Q: How does a small protein grip a surface where lysines and arginines lie among aromatic rings and small polar side chains?

A: It has to reconcile charge pairing, hydrogen bonding and close packing. That is the problem posed by this target, a phage integrase N-terminal SAM-like domain-containing protein from Xenorhabdus. All the structures and binding outcomes here are computed estimates, and none has been measured.

Q: The target's sequence is: MSRGKNNMLHTAEAHSWEALLEEYFFSHILRPDTEWSYRKVTRGFIRFMGEAASPAQITHRDVLRWRRHLLVEKKQSSHTWNNKVAHLRAIFNFGMAQKLLPHTDNPFNHAVVKKEKKKKKILSQ

The starting minibinder, our first incumbent, is: MESLEEAFEKFNSSLENASDAEDAERAYDILREAIDERFGDLSDEDKFALLRLFVDYDDEDFDPEKELKQVGISEEDFEEFLREAGFIE

Structure prediction before any mutation:
């Protein structure tokens, strides 16, 4: 408390996706296509969750619901899903390490699935 | 010489194991290098368009005709890209 003006190491507690992403891209020098991929994947998750869901409120169950939606309903391939998980896991690892997110365990951990053989594959039985 | 299909598999494995931004950049380098090797005469913008199309291939919102219009890549070049990557025959 003596550092009551402790600047809020807890500032930018990411009550919004925009704030989280701004910190992520400020802290990393990414090429435009890599940044594009992160933004696209995040936007897809936000669209699934709805604009009202903040990143701090995301749970592992939310991630599993998204997995079922994409793999079962939308029929995306397992490697496309695993890649989406990797993007959001990296963002959440960063947010947790920077104290921007309250999680003690990354909700995107343990969400990848066993890959199909050689994808040809995406259409395989 | 590594096929585009093999490069895509390496990209996916590398990205799946990524834990931070630098890991992700290394994964995307694999795909960028494969595109450069096969389509080195395309502009950087067109190579970026190919990378996006390749990554989004099986996304339900993906519309290849719309995407190809935006970036000036012929439908034949795109079909050859998909065929070489193993997505179509």

What happens on changing the binder's Asp56 to Glu?

A: Asp56, in helix 3, rests against the target's Trp36 and forms a salt bridge with its Lys40. The replacement is predicted to be helpful, and this mutant becomes the incumbent. Glu56 touches both residues without the salt bridge, while binder Phe48, Val55 and Phe62 gain contacts with target Pro32, Lys40 and Leu123, respectively. The longer side chain may let its neighbours settle more closely.

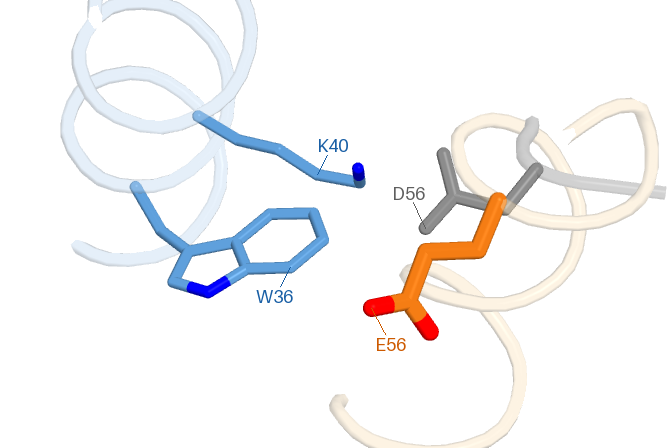
Asp56 to Glu beside target Trp36 and Lys40, with the old side chain gray, the new one orange and target residues blue. In every panel, a dashed line is a polar contact in that particular model; a bond that most other predictions lack is treated as absent in the text.

Q: What about Leu15 to Pro with Arg52 to Ser?

A: Leu15, in helix 1, lies against target Asn83 and His87, and Arg52, in helix 3, against Trp36. The mutant scores far below the incumbent. Ser52 still reaches Trp36, but Pro15 has no lasting contact, the binder shifts, and its Asn12 and Glu16 lose hydrogen bonds. Proline probably distorts the helix, though the serine may contribute.

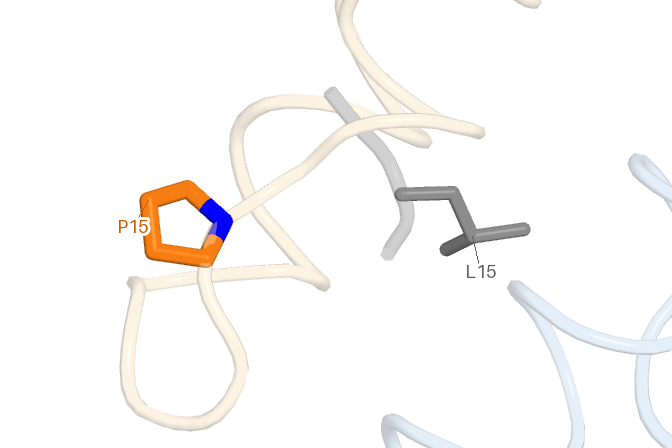
Leu15 to Pro, with the old binder laid onto the new pose.

Q: And Glu60 to Pro?

A: This loop glutamate touches target Lys74 and pairs with its charge. The replacement is predicted to be harmful. Pro60 contacts Lys74 and Gln76 but cannot form a salt bridge. Losing that pairing, or stiffening the loop, may outweigh a bridge gained between binder Glu56 and target Lys40.

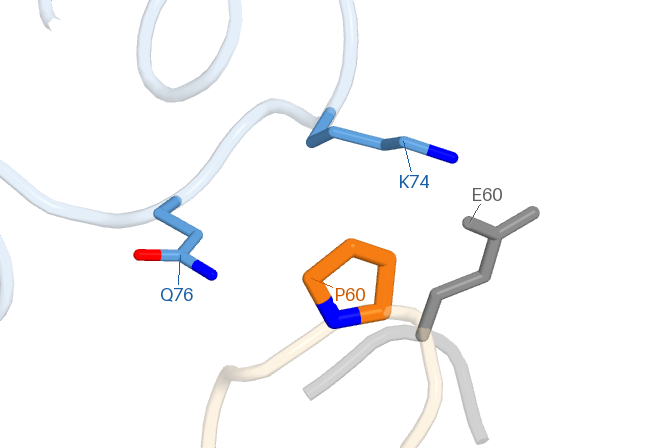
Glu60 to Pro, with target Lys74 and Gln76.

Q: How does Ala21 to Arg fare alongside Asp23 to Glu?

A: Both sit in helix 2, where Ala21 touches target His28 and Leu30, and Asp23 has no regular partner. The modelled interface deteriorates sharply. Arg21 keeps those neighbours and Glu23 stays unengaged, but the binder moves and its Ala18 loses a backbone hydrogen bond to target Arg89. Arginine's bulk is a plausible cause, though not an isolated one.

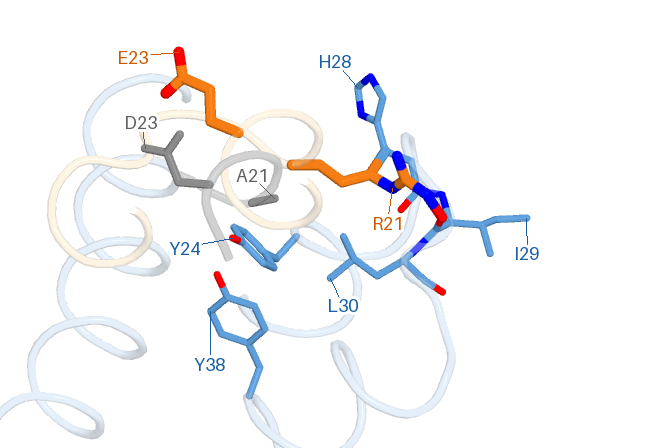
Ala21 to Arg and Asp23 to Glu, with target Tyr24, His28 and Leu30.

Q: What comes of Phe39 to Tyr with Phe78 to Arg?

A: Neither Phe39, in a loop, nor Phe78, in helix 5, keeps contact with the target. The pair is predicted to boost binding and joins Glu56 in the incumbent. The new side chains also stay off the target, and Glu56 stops touching target Lys40, so the contacts do not explain the gain.

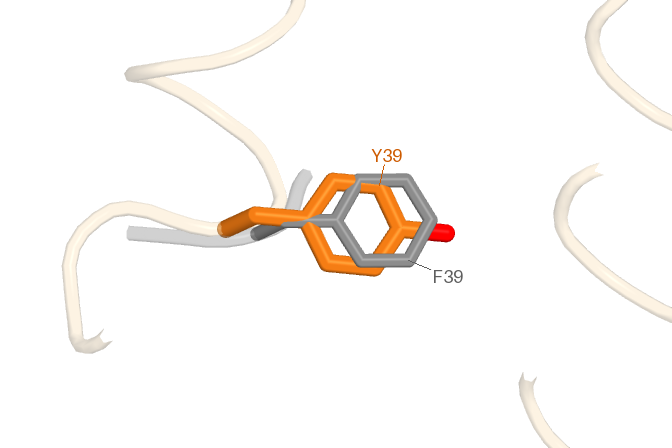
Phe39 to Tyr, with no target residue near enough to draw.

Q: Suppose Ser19 to Gly is combined with Glu60 to Pro?

A: Ser19, in a loop, makes a backbone hydrogen bond with target Asn93, and Glu60 has its bridge to Lys74. This mutant is much less likely to bind, by the model. Both links vanish: Gly19 only grazes Ala90 and Asn93, and Pro60 hardly reaches Lys74. Proline is already unfavourable alone, so the glycine need not be responsible.

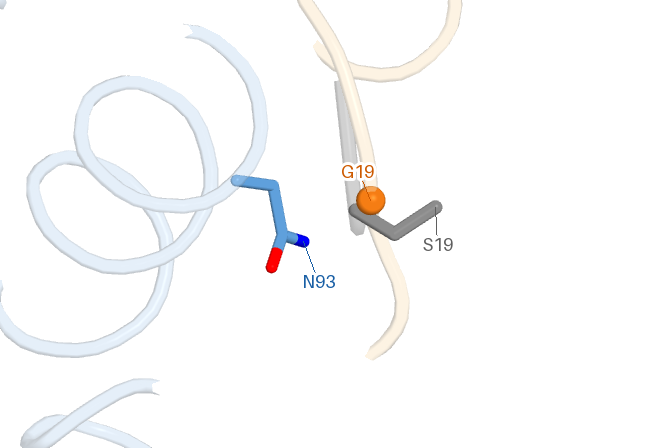
Ser19 to Gly, with target Asn93.

Q: What about Arg32 to Leu with Leu51 to Tyr?

A: Arg32, in helix 2, forms a salt bridge with target Asp33 and a hydrogen bond with Thr34, despite lying against the like-charged Arg31. Leu51, in helix 3, also touches Asp33. The pair is predicted to diminish binding greatly. Leu32 merely brushes Arg31, as Tyr51 does Ser37. Arginine's polar links may be worth more than relief from repulsion, or tyrosine may fit poorly.

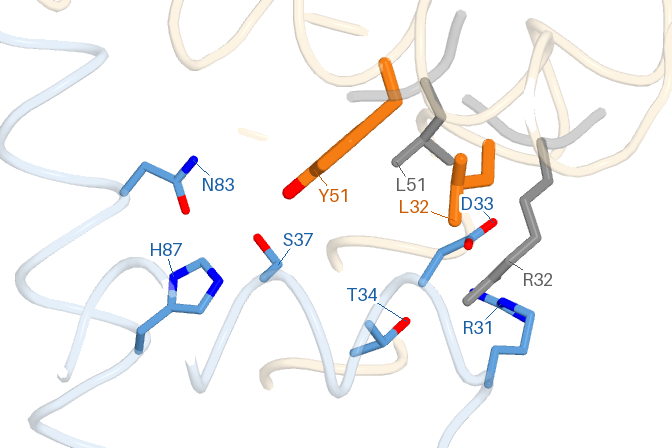
Arg32 to Leu and Leu51 to Tyr, with target Arg31, Asp33, Thr34 and Ser37.

Q: And the binder's Glu33 to Arg?

A: Glu33, in helix 2, has no stable target partner. The replacement is predicted to be harmless but brings no gain, so the incumbent stays. Arg33 finds no partner either, which probably explains why reversing the charge matters so little.

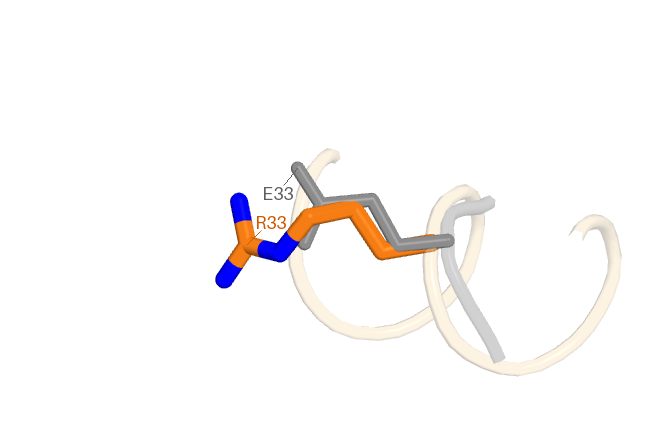
Glu33 to Arg, with no target residue close enough to show.

Q: What does Ser19 to Gly do with Ala24 to Val?

A: Ser19 has its backbone bond to target Asn93, and Ala24, in helix 2, sits against Tyr38. The modelled interface improves, and both replacements enter the incumbent. Gly19 keeps the bond, which needs no side chain. Val24 still meets Tyr38, and binder Ala21 now rests against target Tyr24. Valine may fill the space beside Tyr38 more fully, though the credit cannot be divided.

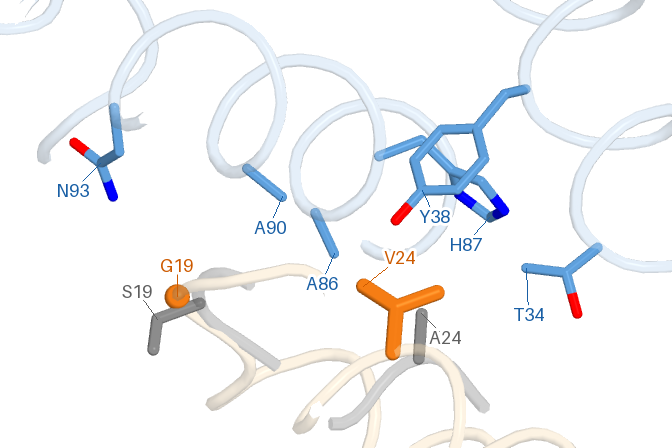
Ala24 to Val and Ser19 to Gly, with target residues including Tyr38, Ala90 and Asn93.

Q: How about Tyr28 to Ile?

A: Tyr28, in helix 2, lies against target Thr34 and His87 and hydrogen-bonds to Ser37 and His87. The mutant scores far below the incumbent. Ile28 retains only Thr34, and binder Arg32 loses its hydrogen bond to that threonine. A shorter, branched side chain seems unable to span the space the ring fills.

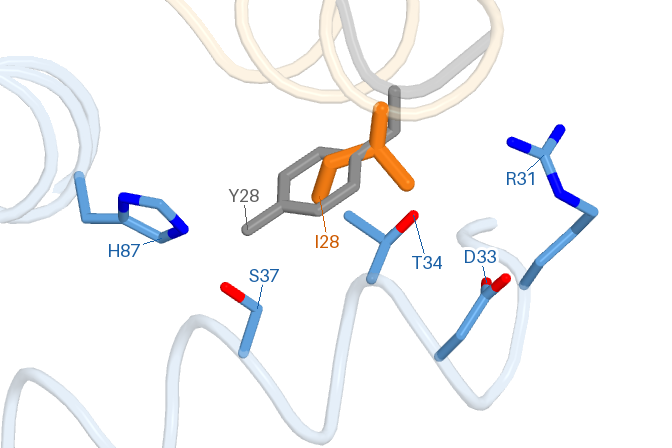
Tyr28 to Ile, with target Thr34, Ser37 and His87.

Q: And Phe11 to Val?

A: Phe11, in helix 1, only skims target Asn83. The replacement is predicted to diminish binding. Val11 makes no persistent contact, and farther away binder Val55 and Tyr57 lose their links to target Lys40 and Thr80. The ring may support the binder's own fold and so position other residues.

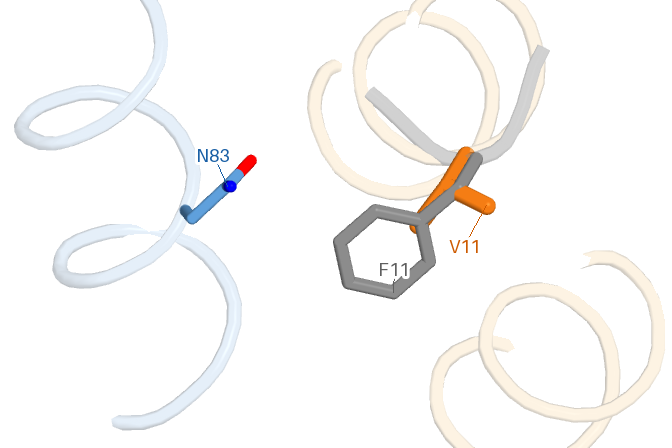
Phe11 to Val, with target Asn83.

Q: What follows from Glu25 to Arg with Tyr57 to Ala?

A: Glu25, in helix 2, touches target Leu30 and Thr34 and hydrogen-bonds to Thr34 and the backbone of Arg31. Tyr57, in helix 3, bonds to target Ser77 and Thr80. The pair is predicted to be very harmful. Neither new residue holds on to the target. Arginine cannot accept hydrogen bonds as a carboxylate does, and alanine has no hydroxyl, so either could account for the fall.

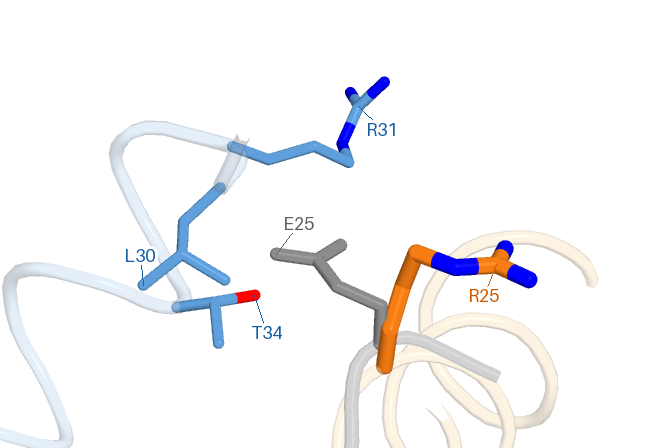
Glu25 to Arg, with target Leu30, Arg31 and Thr34.

Q: What about Leu15 to Met?

A: In this incumbent, Leu15 nestles against target Asn83, Ala86 and His87. The mutant scores about level and is not kept. Met15 touches the same residues, suggesting that another hydrophobic, helix-friendly side chain of similar size serves equally well.

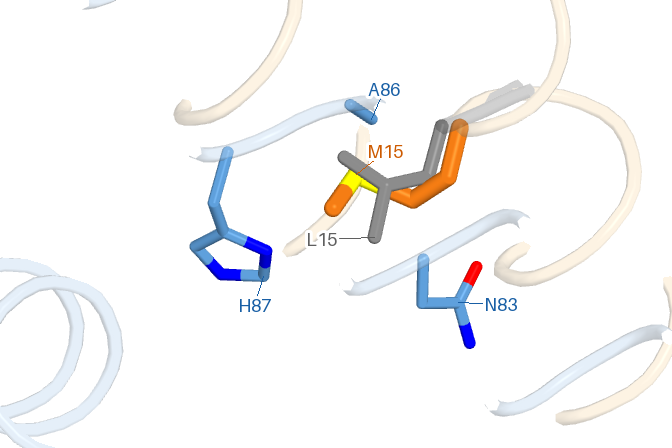
Leu15 to Met, with target Asn83, Ala86 and His87.

Q: And Tyr28 to Phe?

A: Tyr28 offers its ring to target Thr34 and His87, and hydrogen bonds to Ser37 and His87. The replacement is predicted to be harmless, without displacing the incumbent. Phe28 lies against all these residues with no hydrogen bonds. Set beside the isoleucine result, this suggests that the ring matters much more than the hydroxyl.

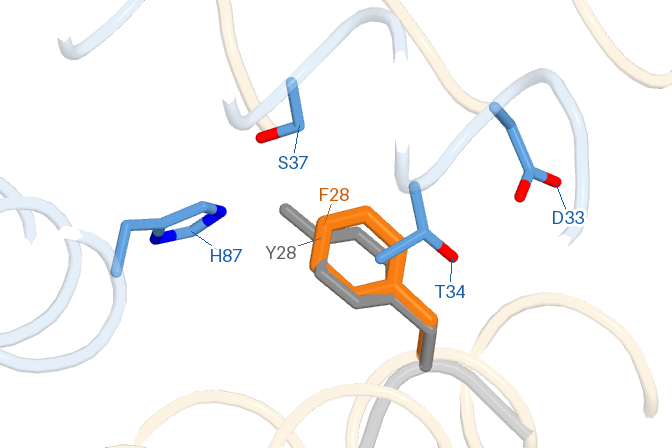
Tyr28 to Phe, with target Asp33, Thr34, Ser37 and His87.

Q: How does Asp58 to Tyr fare?

A: This loop aspartate touches target Gln76 and Thr80, hydrogen-bonding to Thr80 and to both the side chain and backbone of Ser77. The mutant is less likely to bind, by the model. Tyr58 leans on target Ser77 and Lys119 without those bonds, and neighbouring Tyr57 loses its own. A compact carboxylate probably suits this cluster of donors better than a large ring.

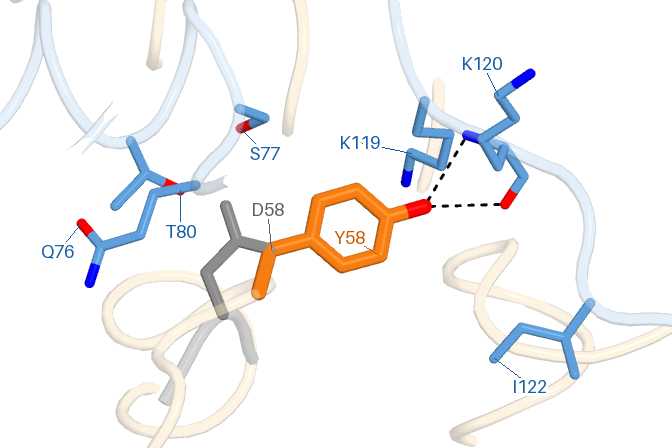
Asp58 to Tyr, with target Gln76, Ser77, Thr80 and Lys119.

Q: What about Asn12 to Val with Ala21 to Arg?

A: Asn12, in helix 1, touches target His79 and hydrogen-bonds to Asn83, while Ala21 meets target Tyr24 and His28. The modelled interface deteriorates greatly. Val12 keeps His79 but loses the bond. Arg21 adds contact with Leu30 and a hydrogen bond to His28, yet binder Glu25 loses its hold on the backbone of target Arg31. Crowding would fit both mutants carrying Arg21, though valine's missing bond may also count.

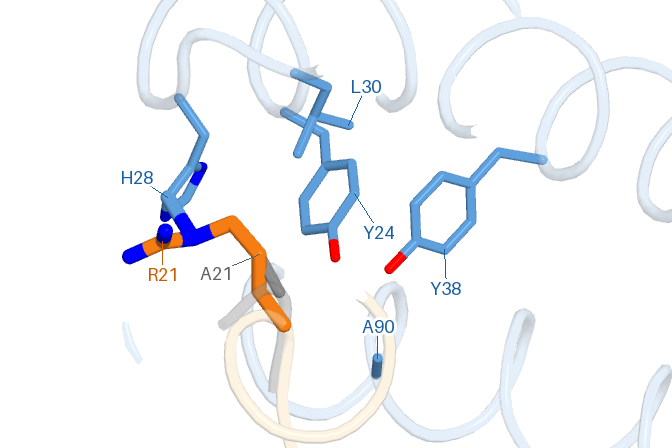
Ala21 to Arg, with target Tyr24, His28, Leu30 and Tyr38.

Q: Which design comes out best overall?

A: The one carrying Ser19 to Gly, Ala24 to Val, Phe39 to Tyr, Asp56 to Glu and Phe78 to Arg. It scores far above the start, and its interface is predicted with confidence.

Its sequence is: MESLEEAFEKFNSSLENAGDAEDVERAYDILREAIDERYGDLSDEDKFALLRLFVEYDDEDFDPEKELKQVGISEEDREEFLREAGFIE

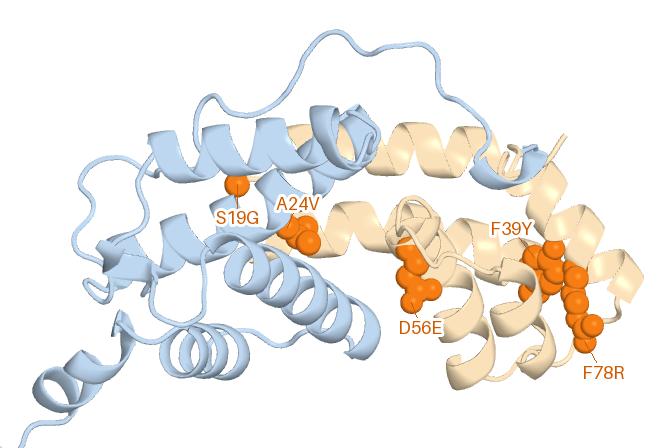
The final complex, with the target pale blue, the binder pale orange and side chains that differ from the start as orange spheres.

Q: So what does this target want from a binder?

A: The predictions favor an aromatic ring at binder position 28, against target Thr34 and His87, and leucine or methionine at 15, beside Asn83 and Ala86. In the binder's loop they favor aspartate at 58 for target Ser77 and Thr80, and glutamate at 60 for Lys74. They also prefer glutamate to aspartate at 56, next to target Trp36, and phenylalanine to valine at 11.

Paired replacements give less certain support for keeping the binder's polar Asn12, Glu25, Arg32 and Tyr57, a small residue at 21, and valine at 24 together with Gly19. Tyr39 with Arg78 is favored for reasons the contacts leave open. The predictions argue against proline at 15 or 60, arginine at 21, and trading a well-placed hydrogen-bonding carboxylate for bulk.